Mutating a nanobody against the killer suppression protein HigA

The target, a putative killer suppression protein HigA from Alphaproteobacteria, or possibly one domain of it: MLVSYATTKLLKLCTTQQKLVKAFGKPCAEEIEDRITTLMAMPTLGDIPIYPPERRHKLDGRRKGQWAVEAHGGVRICLVPANTPLPRCADGSVDLTLVTEVEIVFVGDYHGES

The starting nanobody: EVQLVESGGGLVQPGGSLRLSCAASGFSFIINVYAWFRQAPGKEREGVSGIIPAAGITYYADSVKGRFTISSDNAKNTVYLQMNSLRPEDTAVYYCARGHIIGRRSFLFSNADYWGKGTLVTVSS

Backbone model:
């Protein structure tokens, strides 16, 4: 898929080895790189596994309309579908099998958000 | 720290070939966008080719399609530009750059935030 970043700060964090390691430690930094590699390699968001290690799942609450993939130690990569227009099923939900573009909007432990 | 270091420039006759290398360090190599730009004397810098190693996606300017090939060696953190059938108008300083995509913009060389020092390619008789 085409992967973009919501901010320059996220781009630099996710794409610079030393910044990732400083923020998350080496094991987690490697898993974040592996997850982004998978996002880029798969044709659609629907192709990202819902089982380990990715455990792709839909988010709710403050992050309604986002999806997550898991990395090491409870760290999440949060995504929004970025296709214009957003592909939808008849019931109005996003059709993940037609999502070919995603934007990374957060990397971290969203359970610890204050 | 991050670095991009170009090599492989030189003098070549028209119709000849050169291979440029760009050694990247400090980046998460496979998930970055890498591009070659060039700047001829008195002209604006222009995009030549780009690659996203993780996606297997490549781009070429129309002026170089069919003559230039971009590739990467992920084990060596290195991007290559194979330049064949070189012409005098290909004479320029060639720069390796890290590109990026912010938001939902076209990703054809819209932004670059790290630049190498460049390597000179001269095509003349």
């Amino acid at each position: 898929m085409l992967v973009s970043y919501a901010t320059t700060k996220l781009l630099k964090l996710c794409t610079t080895q030393q910044k990732l390691v400083k923020a998350f430690g080496k094991p987690c930094a490697e898993e974040i790189e592996d997850r982004i590699t998978t996002l880029m390699a798969m044709p659609t968001l629907g192709d990202i596994p819902i089982y380990p290690p990715e455990r792709r799942h839909k988010l709710d609450g403050r992050r309604k309309g986002q999806w997550a993939v898991e990395a090491h130690g409870g760290v999440r990569i949060c995504l929004v579908p970025a296709n214009t227009p957003l592909p939808r099923c008849a019931d109005g939900s996003v059709d993940l099998t037609l999502v070919t573009e995603v934007e990374i909007v957060f990397v971290g432990d969203y359970h610890g958000e204050s | 720290e991050v670095q991009l270091v170009e090599s492989g420039g030189g003098l070549v006759q028209p119709g000849g070939s050169l291979r440029l290398s760009c050694a990247a360090s400090g980046f998460s190599f496979i998930i970055n966008v890498y591009a070659w730009f060039r700047q001829a004397p008195g002209k604006e810098r222009e995009g030549v080719s780009g690659i996203i190693p993780a996606a297997g996606i490549t781009y070429y300017a129309d002026s170089v399609k069919g003559r230039f090939t971009i590739s990467s060696d992920n084990a060596k953190n290195t991007v290559y530009l194979q330049m064949n059938s070189l012409r005098p108008e290909d004479t320029a300083v060639y720069y390796c750059a890290r590109g990026h995509i912010i938001g939902r913009r076209s990703f054809l060389f819209s932004n670059a935030d790290y630049w190498g020092k460049g390597t000179l390619v001269t095509v003349s008789s």

The site has a helical part and a strand part. The nanobody's CDR1 lies against the helices around target T15, E33, I36, T37 and M40, and CDR2 also reaches M40. CDR3 crosses target L11, pairs its backbone with the strand at Y5, and extends to the loop holding A82. Numbering is sequential along each chain, with no antibody scheme applied. Every structure and outcome here comes from prediction, and none from experiment. Mutations are always in the nanobody, and each mutant is compared with the template, the best design up to that point.

The first mutant is S28T+H100M. S28 touches target T15 and E33, hydrogen bonding to both, and H100 rests on target L11. The pair is expected to enhance affinity greatly and becomes the template. T28 keeps the hydrogen bonds and M100 stays on L11, while nanobody A55 now meets target M40 and nanobody D113 forms a salt bridge with target K12. A flexible, nonpolar methionine plausibly suits a leucine surface better than histidine does, though either mutation could be responsible.

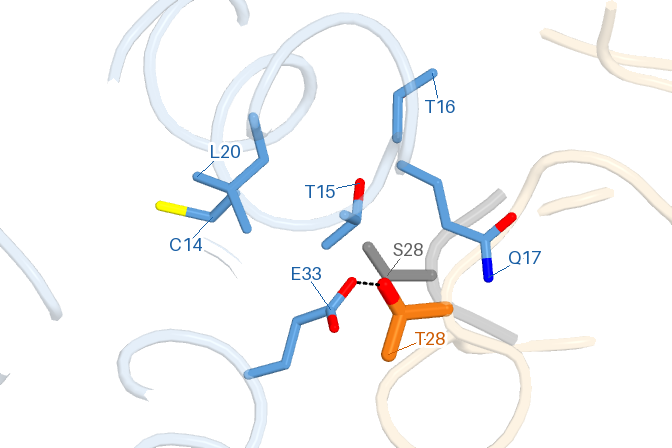
S28T near target T15, Q17 and E33, with the old side chain gray, the new one orange and target residues blue. Each close-up shows one of several predicted models, with close polar atoms joined by dashes; the text goes by what most predictions agree on, which may be fewer bonds.

In G26R+R98D+R104H, the original G26 bonds backbone to backbone with target Q17, R98 hydrogen bonds to target T15, and R104 lies against target A82. This mutant ranks far lower, and no reliable complex emerges. Swapping the long, positive R98 for a short acid probably forfeits the T15 bond, but the three effects cannot be separated.

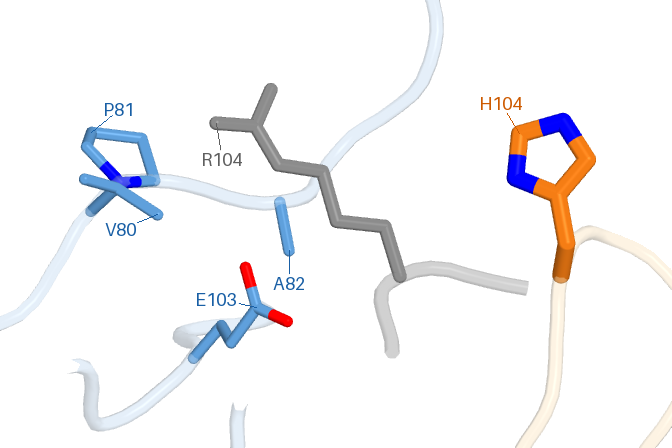
R104H, laid onto the template's pose, near target P81, A82 and E103.

G26P+T28G+R98K alters the residues that hydrogen bond to target Q17 (G26), T15 and E33 (T28), and T15 again (R98). Predicted binding is sharply reduced, with no dependable pose to inspect. Proline restricts the backbone, glycine has no hydroxyl to offer E33, and lysine lacks arginine's broad hydrogen-bonding head. Any of these could loosen the hold around T15.

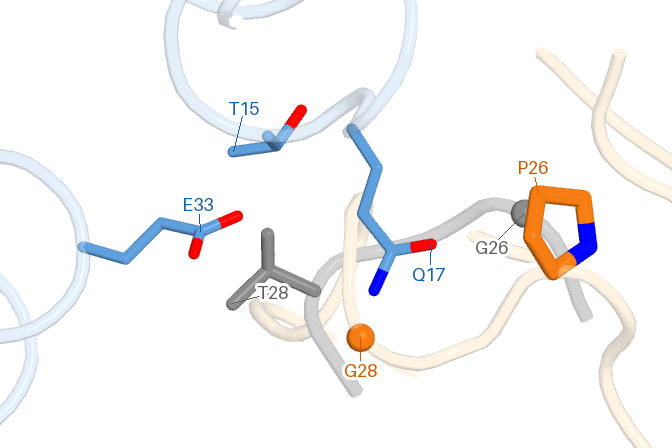
T28G and G26P, laid onto the template's pose, beside target T15, Q17 and E33.

I102V shortens a side chain that sits against target T7, T8 and L11. It is predicted to be harmless but brings no gain, so the template keeps isoleucine. Valine holds on to T7 and L11 and gives up T8, which suggests that this residue's contact with T8 is dispensable.

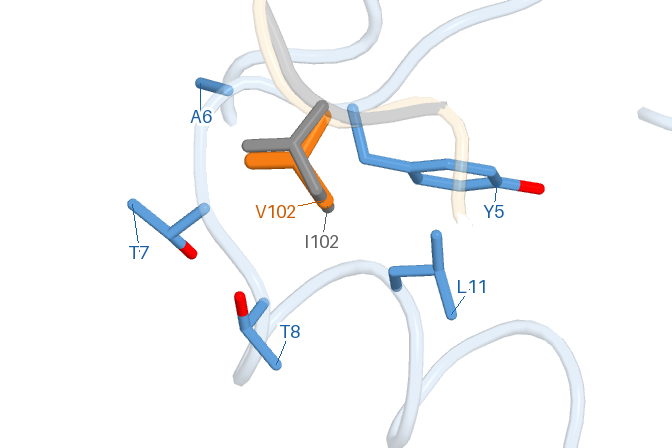
I102V among target T7, T8 and L11.

I101F changes a residue that lies on target S4 and pairs its backbone with Y5. The mutant scores below the template and is set aside. The ring keeps both interactions and also reaches target L2, so the contacts do not explain the decline. Touching more of the target is no guarantee of a better fit.

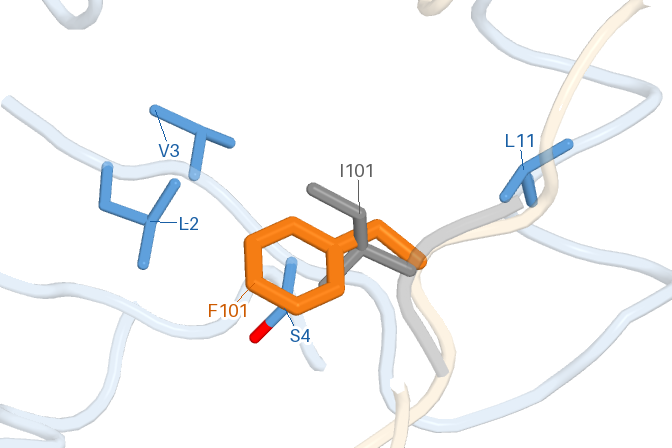
I101F beside target L2, V3 and S4.

Next is I31N+L108I. I31 nestles among target T15, I36, T37 and M40, whereas L108 has no lasting contact with the target. The combination is predicted to be very harmful. N31 hydrogen bonds to T37 and the E33 backbone but loses T15, and I108 remains out of contact. Burying a polar amide against I36 and M40 likely costs more than the new bonds repay, although this mutant does not isolate that change.

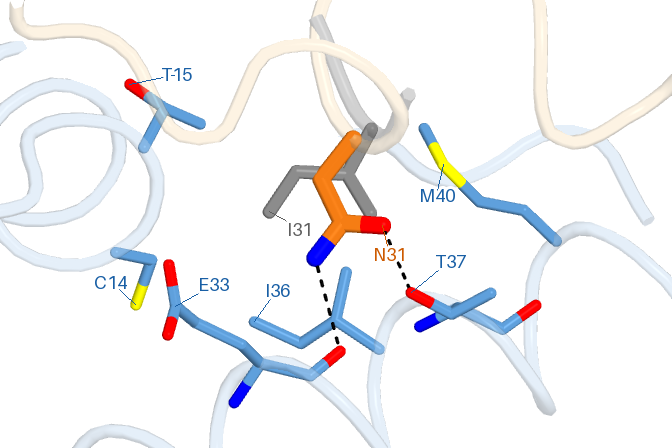
I31N facing target T15, E33, I36, T37 and M40.

R105D+S106T involves two peripheral CDR3 residues: R105 only grazes target T84, and S106 makes no consistent contact. Predicted binding is improved, and both mutations enter the template. T106 now leans on target L2, perhaps through its added methyl group, while D105 has no regular partner. The charge reversal may also matter, in a way the contacts do not show.

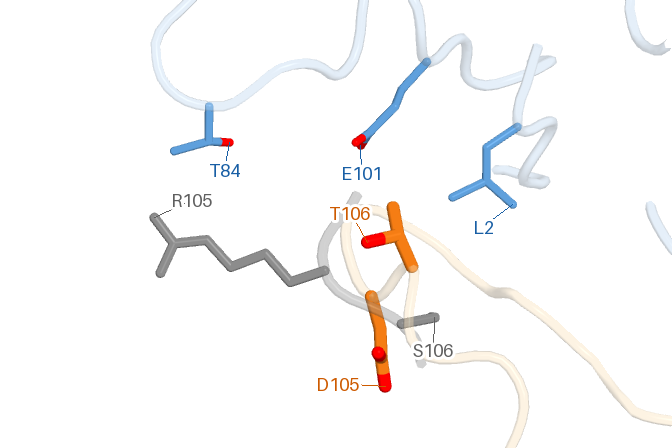
S106T and R105D with target L2, T84 and E101.

G26F+I57M+G103D touches all three loops. G26 bonds to the target Q17 backbone, I57 by now rests on target L2, and G103 hydrogen bonds to target S4 and Y5. The mutant ranks far lower. F26 preserves the Q17 bond, but M57 and D103 both come away from the target, and nanobody I102 loses target T7. One likely cause is that the close strand pairing at position 103 leaves no room for a side chain.

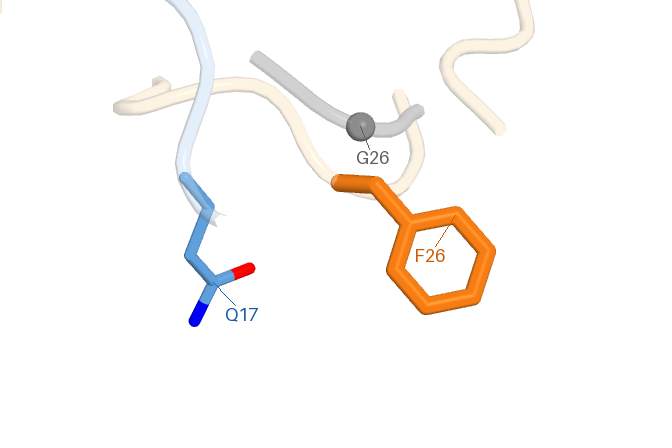
G26F next to target Q17.

R104M replaces an arginine that, in this template, lies on target A82 and forms a salt bridge with target E103. It is expected to reduce affinity. Methionine still covers A82 but cannot pair with the glutamate, so the missing charge is the likely cost.

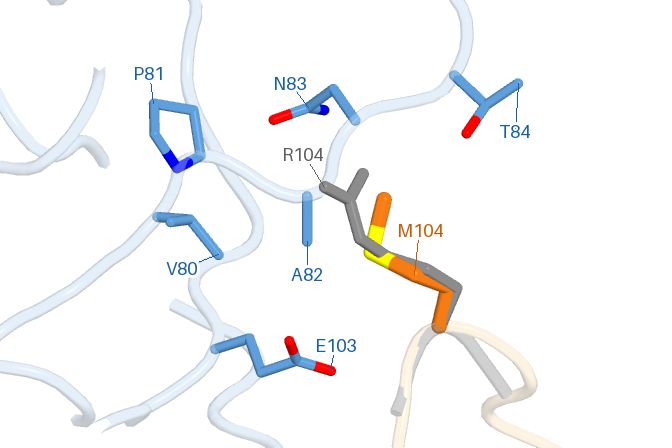
R104M near target A82, T84 and E103.

I31Q+N32Q changes neighbors in CDR1. I31 fills the patch around target I36 and M40, and N32 sits on target T15 and hydrogen bonds to its backbone. This mutant scores far below the template and yields no trustworthy pose. Glutamine at 31 would again put an amide on a largely nonpolar surface, and at 32 it may be too long for the backbone bond.

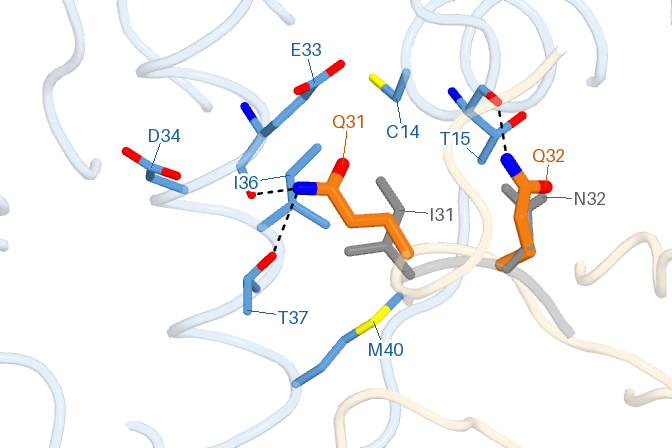
I31Q and N32Q with target T15, I36, T37 and M40.

In I30F+A55S+R98P, I30 starts out against target T37, A55 against target M40, and R98 bonded to target T15. A large loss of affinity is predicted, and the nanobody cannot be placed with confidence. Proline cannot supply arginine's hydrogen bond and may distort the base of CDR3, though the bulkier F30 or the more polar S55 could contribute.

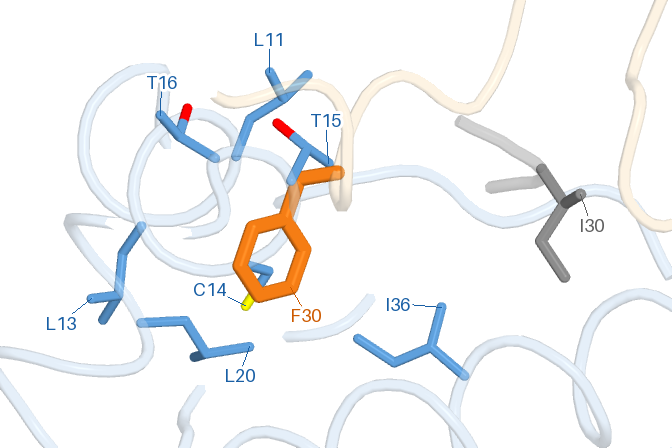
I30F, laid onto the template's pose, with target L11, C14, T15 and I36.

N32Y+R98M+T106Y replaces two hydrogen-bond partners of target T15, N32 and R98, along with T106, which touches target L2. Predicted binding is greatly reduced, again without a credible pose. Methionine has no donor for T15, and the two tyrosines may be too large for places that held small residues.

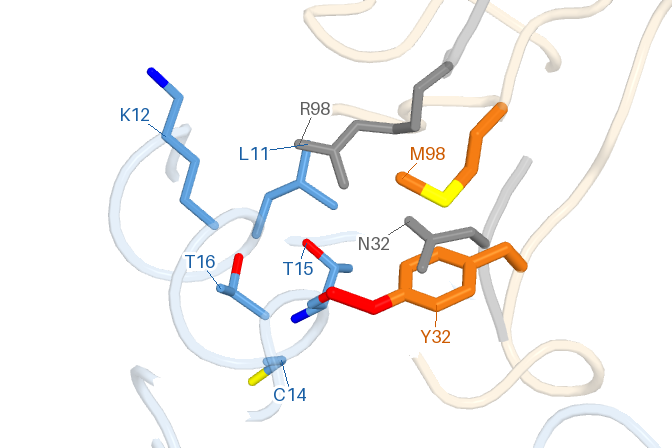
N32Y and R98M around target L11, K12 and T15.

R104Y returns to the arginine that contacts target A82 and E103. It ranks lower than the template. The ring lies against both residues, but the salt bridge is gone. With methionine and tyrosine both falling short, the positive charge seems to offer something that packing alone does not.

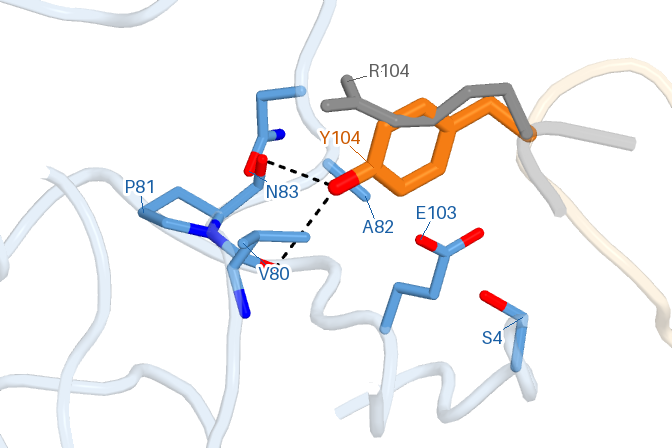
R104Y beside target S4, A82 and E103.

I31V+T106S trims a methyl group from each of two residues, I31 on the helical patch around target M40 and T106 on target L2. The pair is predicted to be harmful. V31 keeps the same partners, but S106 lets go of L2, and nanobody R104 slips off target A82. This fits a useful role for the threonine methyl, although valine may also fill its patch less well.

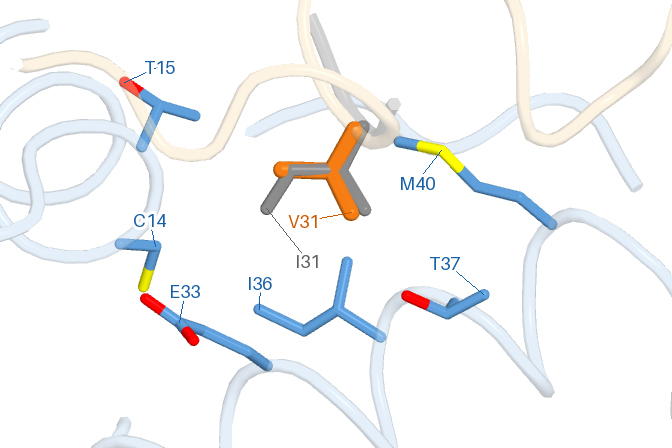
I31V against target T15, I36, T37 and M40.

In F27Q+T106N+L108I, F27 only brushes target T15 and Q17, T106 rests on target L2, and L108 stands clear of the target. The mutant scores far below the template, and its pose is unresolved. F27 may support the shape of CDR1 from within, as an aromatic residue here often does, and asparagine would be a poor partner for L2.

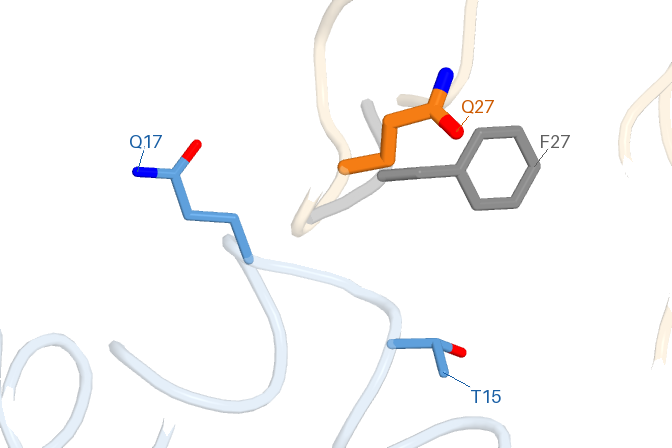
F27Q near target T15 and Q17.

L108I is then tried alone, at a position with no persistent target contact. It is predicted to be helpful and joins the template. I108 makes no steady contact either, so any benefit is presumably indirect, perhaps through the conformation of CDR3. The result suggests that the two earlier mutants carrying L108I suffered from their other changes, which points to I31N in the first of them.

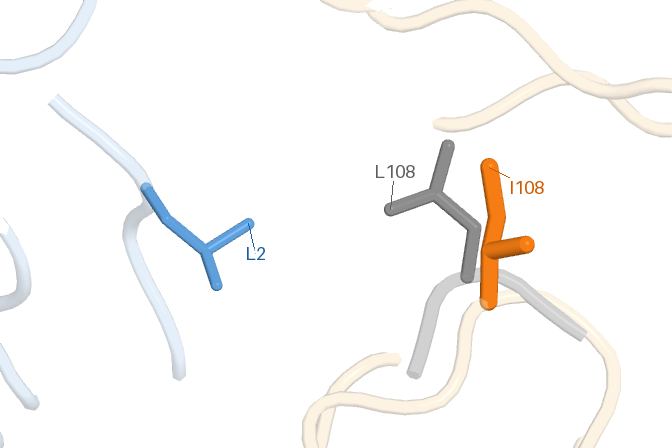
L108I with target L2.

I30L+G99I+I101F changes I30, which touches target T37, G99, which has no stable contact, and I101, which lies along target S4 and Y5. It ranks higher and becomes the template. L30 only skims T37 and M40, I99 stays off the target, and F101 again adds L2. Nanobody T28 trades its bond to target E33 for bonds to the C14 and T15 backbone, while nanobody I31 and I57 lose target T15 and L2, respectively. Since I101F alone ranked lower on an earlier template, the gain probably comes from its companions or the changed context. I99 might, for example, stiffen CDR3.

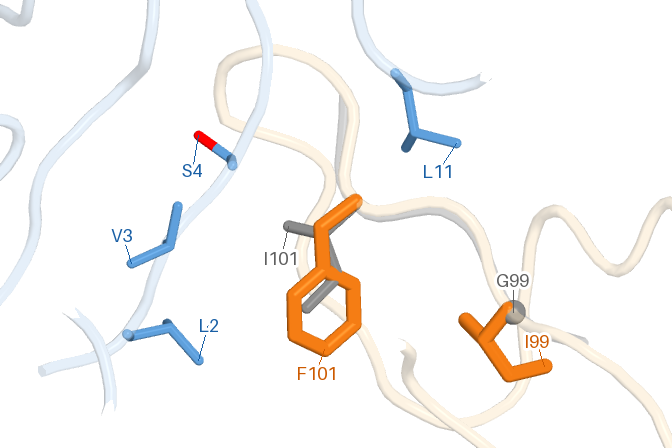
I101F and G99I with target L2, S4 and L11.

R98G+G103E replaces R98, bonded to target T15, and G103, bonded to target S4 and Y5. It is expected to reduce affinity severely and is not kept. The nanobody shifts, and neither new residue holds the target. Nanobody N32 loses T15, M100 loses target T8, and I102 moves onto target L2. Both the helix anchor and the strand pairing appear to give way, with the share of each mutation unknown.

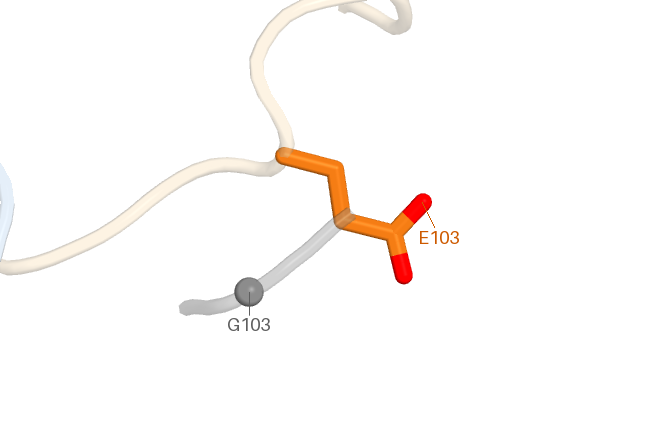
G103E, with the template laid onto the mutant's pose and no target residue close enough to draw.

The best design carries S28T+I30L+G99I+H100M+I101F+R105D+S106T+L108I. It ranks far above the starting nanobody, and its interface is predicted with confidence.

Its sequence: EVQLVESGGGLVQPGGSLRLSCAASGFTFLINVYAWFRQAPGKEREGVSGIIPAAGITYYADSVKGRFTISSDNAKNTVYLQMNSLRPEDTAVYYCARIMFIGRDTFIFSNADYWGKGTLVTVSS

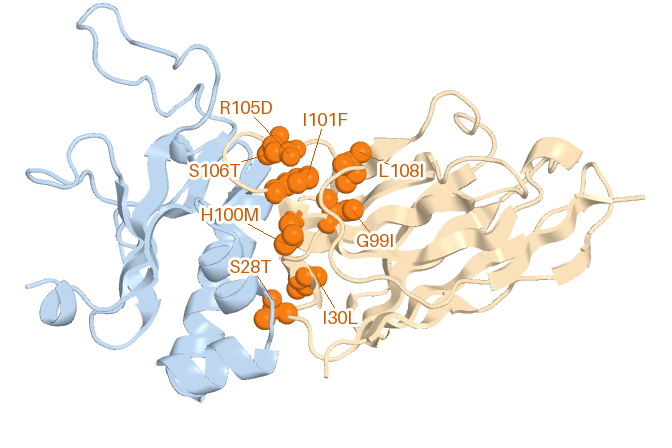
The final complex, with the target pale blue, the nanobody pale orange and the mutated side chains as orange spheres.

On the helical side, the predictions favor a nanobody that surrounds target T15 with hydrogen bonds from T28, N32 and R98, while its G26 backbone holds target Q17. Every mutant that replaced N32 or R98 ranked far lower, though always with other changes present. The patch at target I36, T37 and M40 seems to want a branched aliphatic residue at nanobody position 31, with isoleucine the best of those tried and the small A54 and A55 alongside. Target L11 is well served by nonpolar side chains, methionine at 100 and isoleucine or valine at 102, and target K12 by the negative charge of nanobody D113.

On the strand side, the predictions favor backbone pairing with target Y5 through nanobody positions 101 and 103, with glycine at 103. Threonine at 106 suits target L2, whereas phenylalanine at 101 is supported only in combination. Arginine is preferred at 104, although in the final model it hydrogen bonds to target T84 in place of the earlier salt bridge. Positions off the interface count too, as isoleucine at 108 indicates. The changes to avoid are amides at 31, acids at 103, uncharged residues at 104, and anything that strips away the hydrogen bonds around target T15.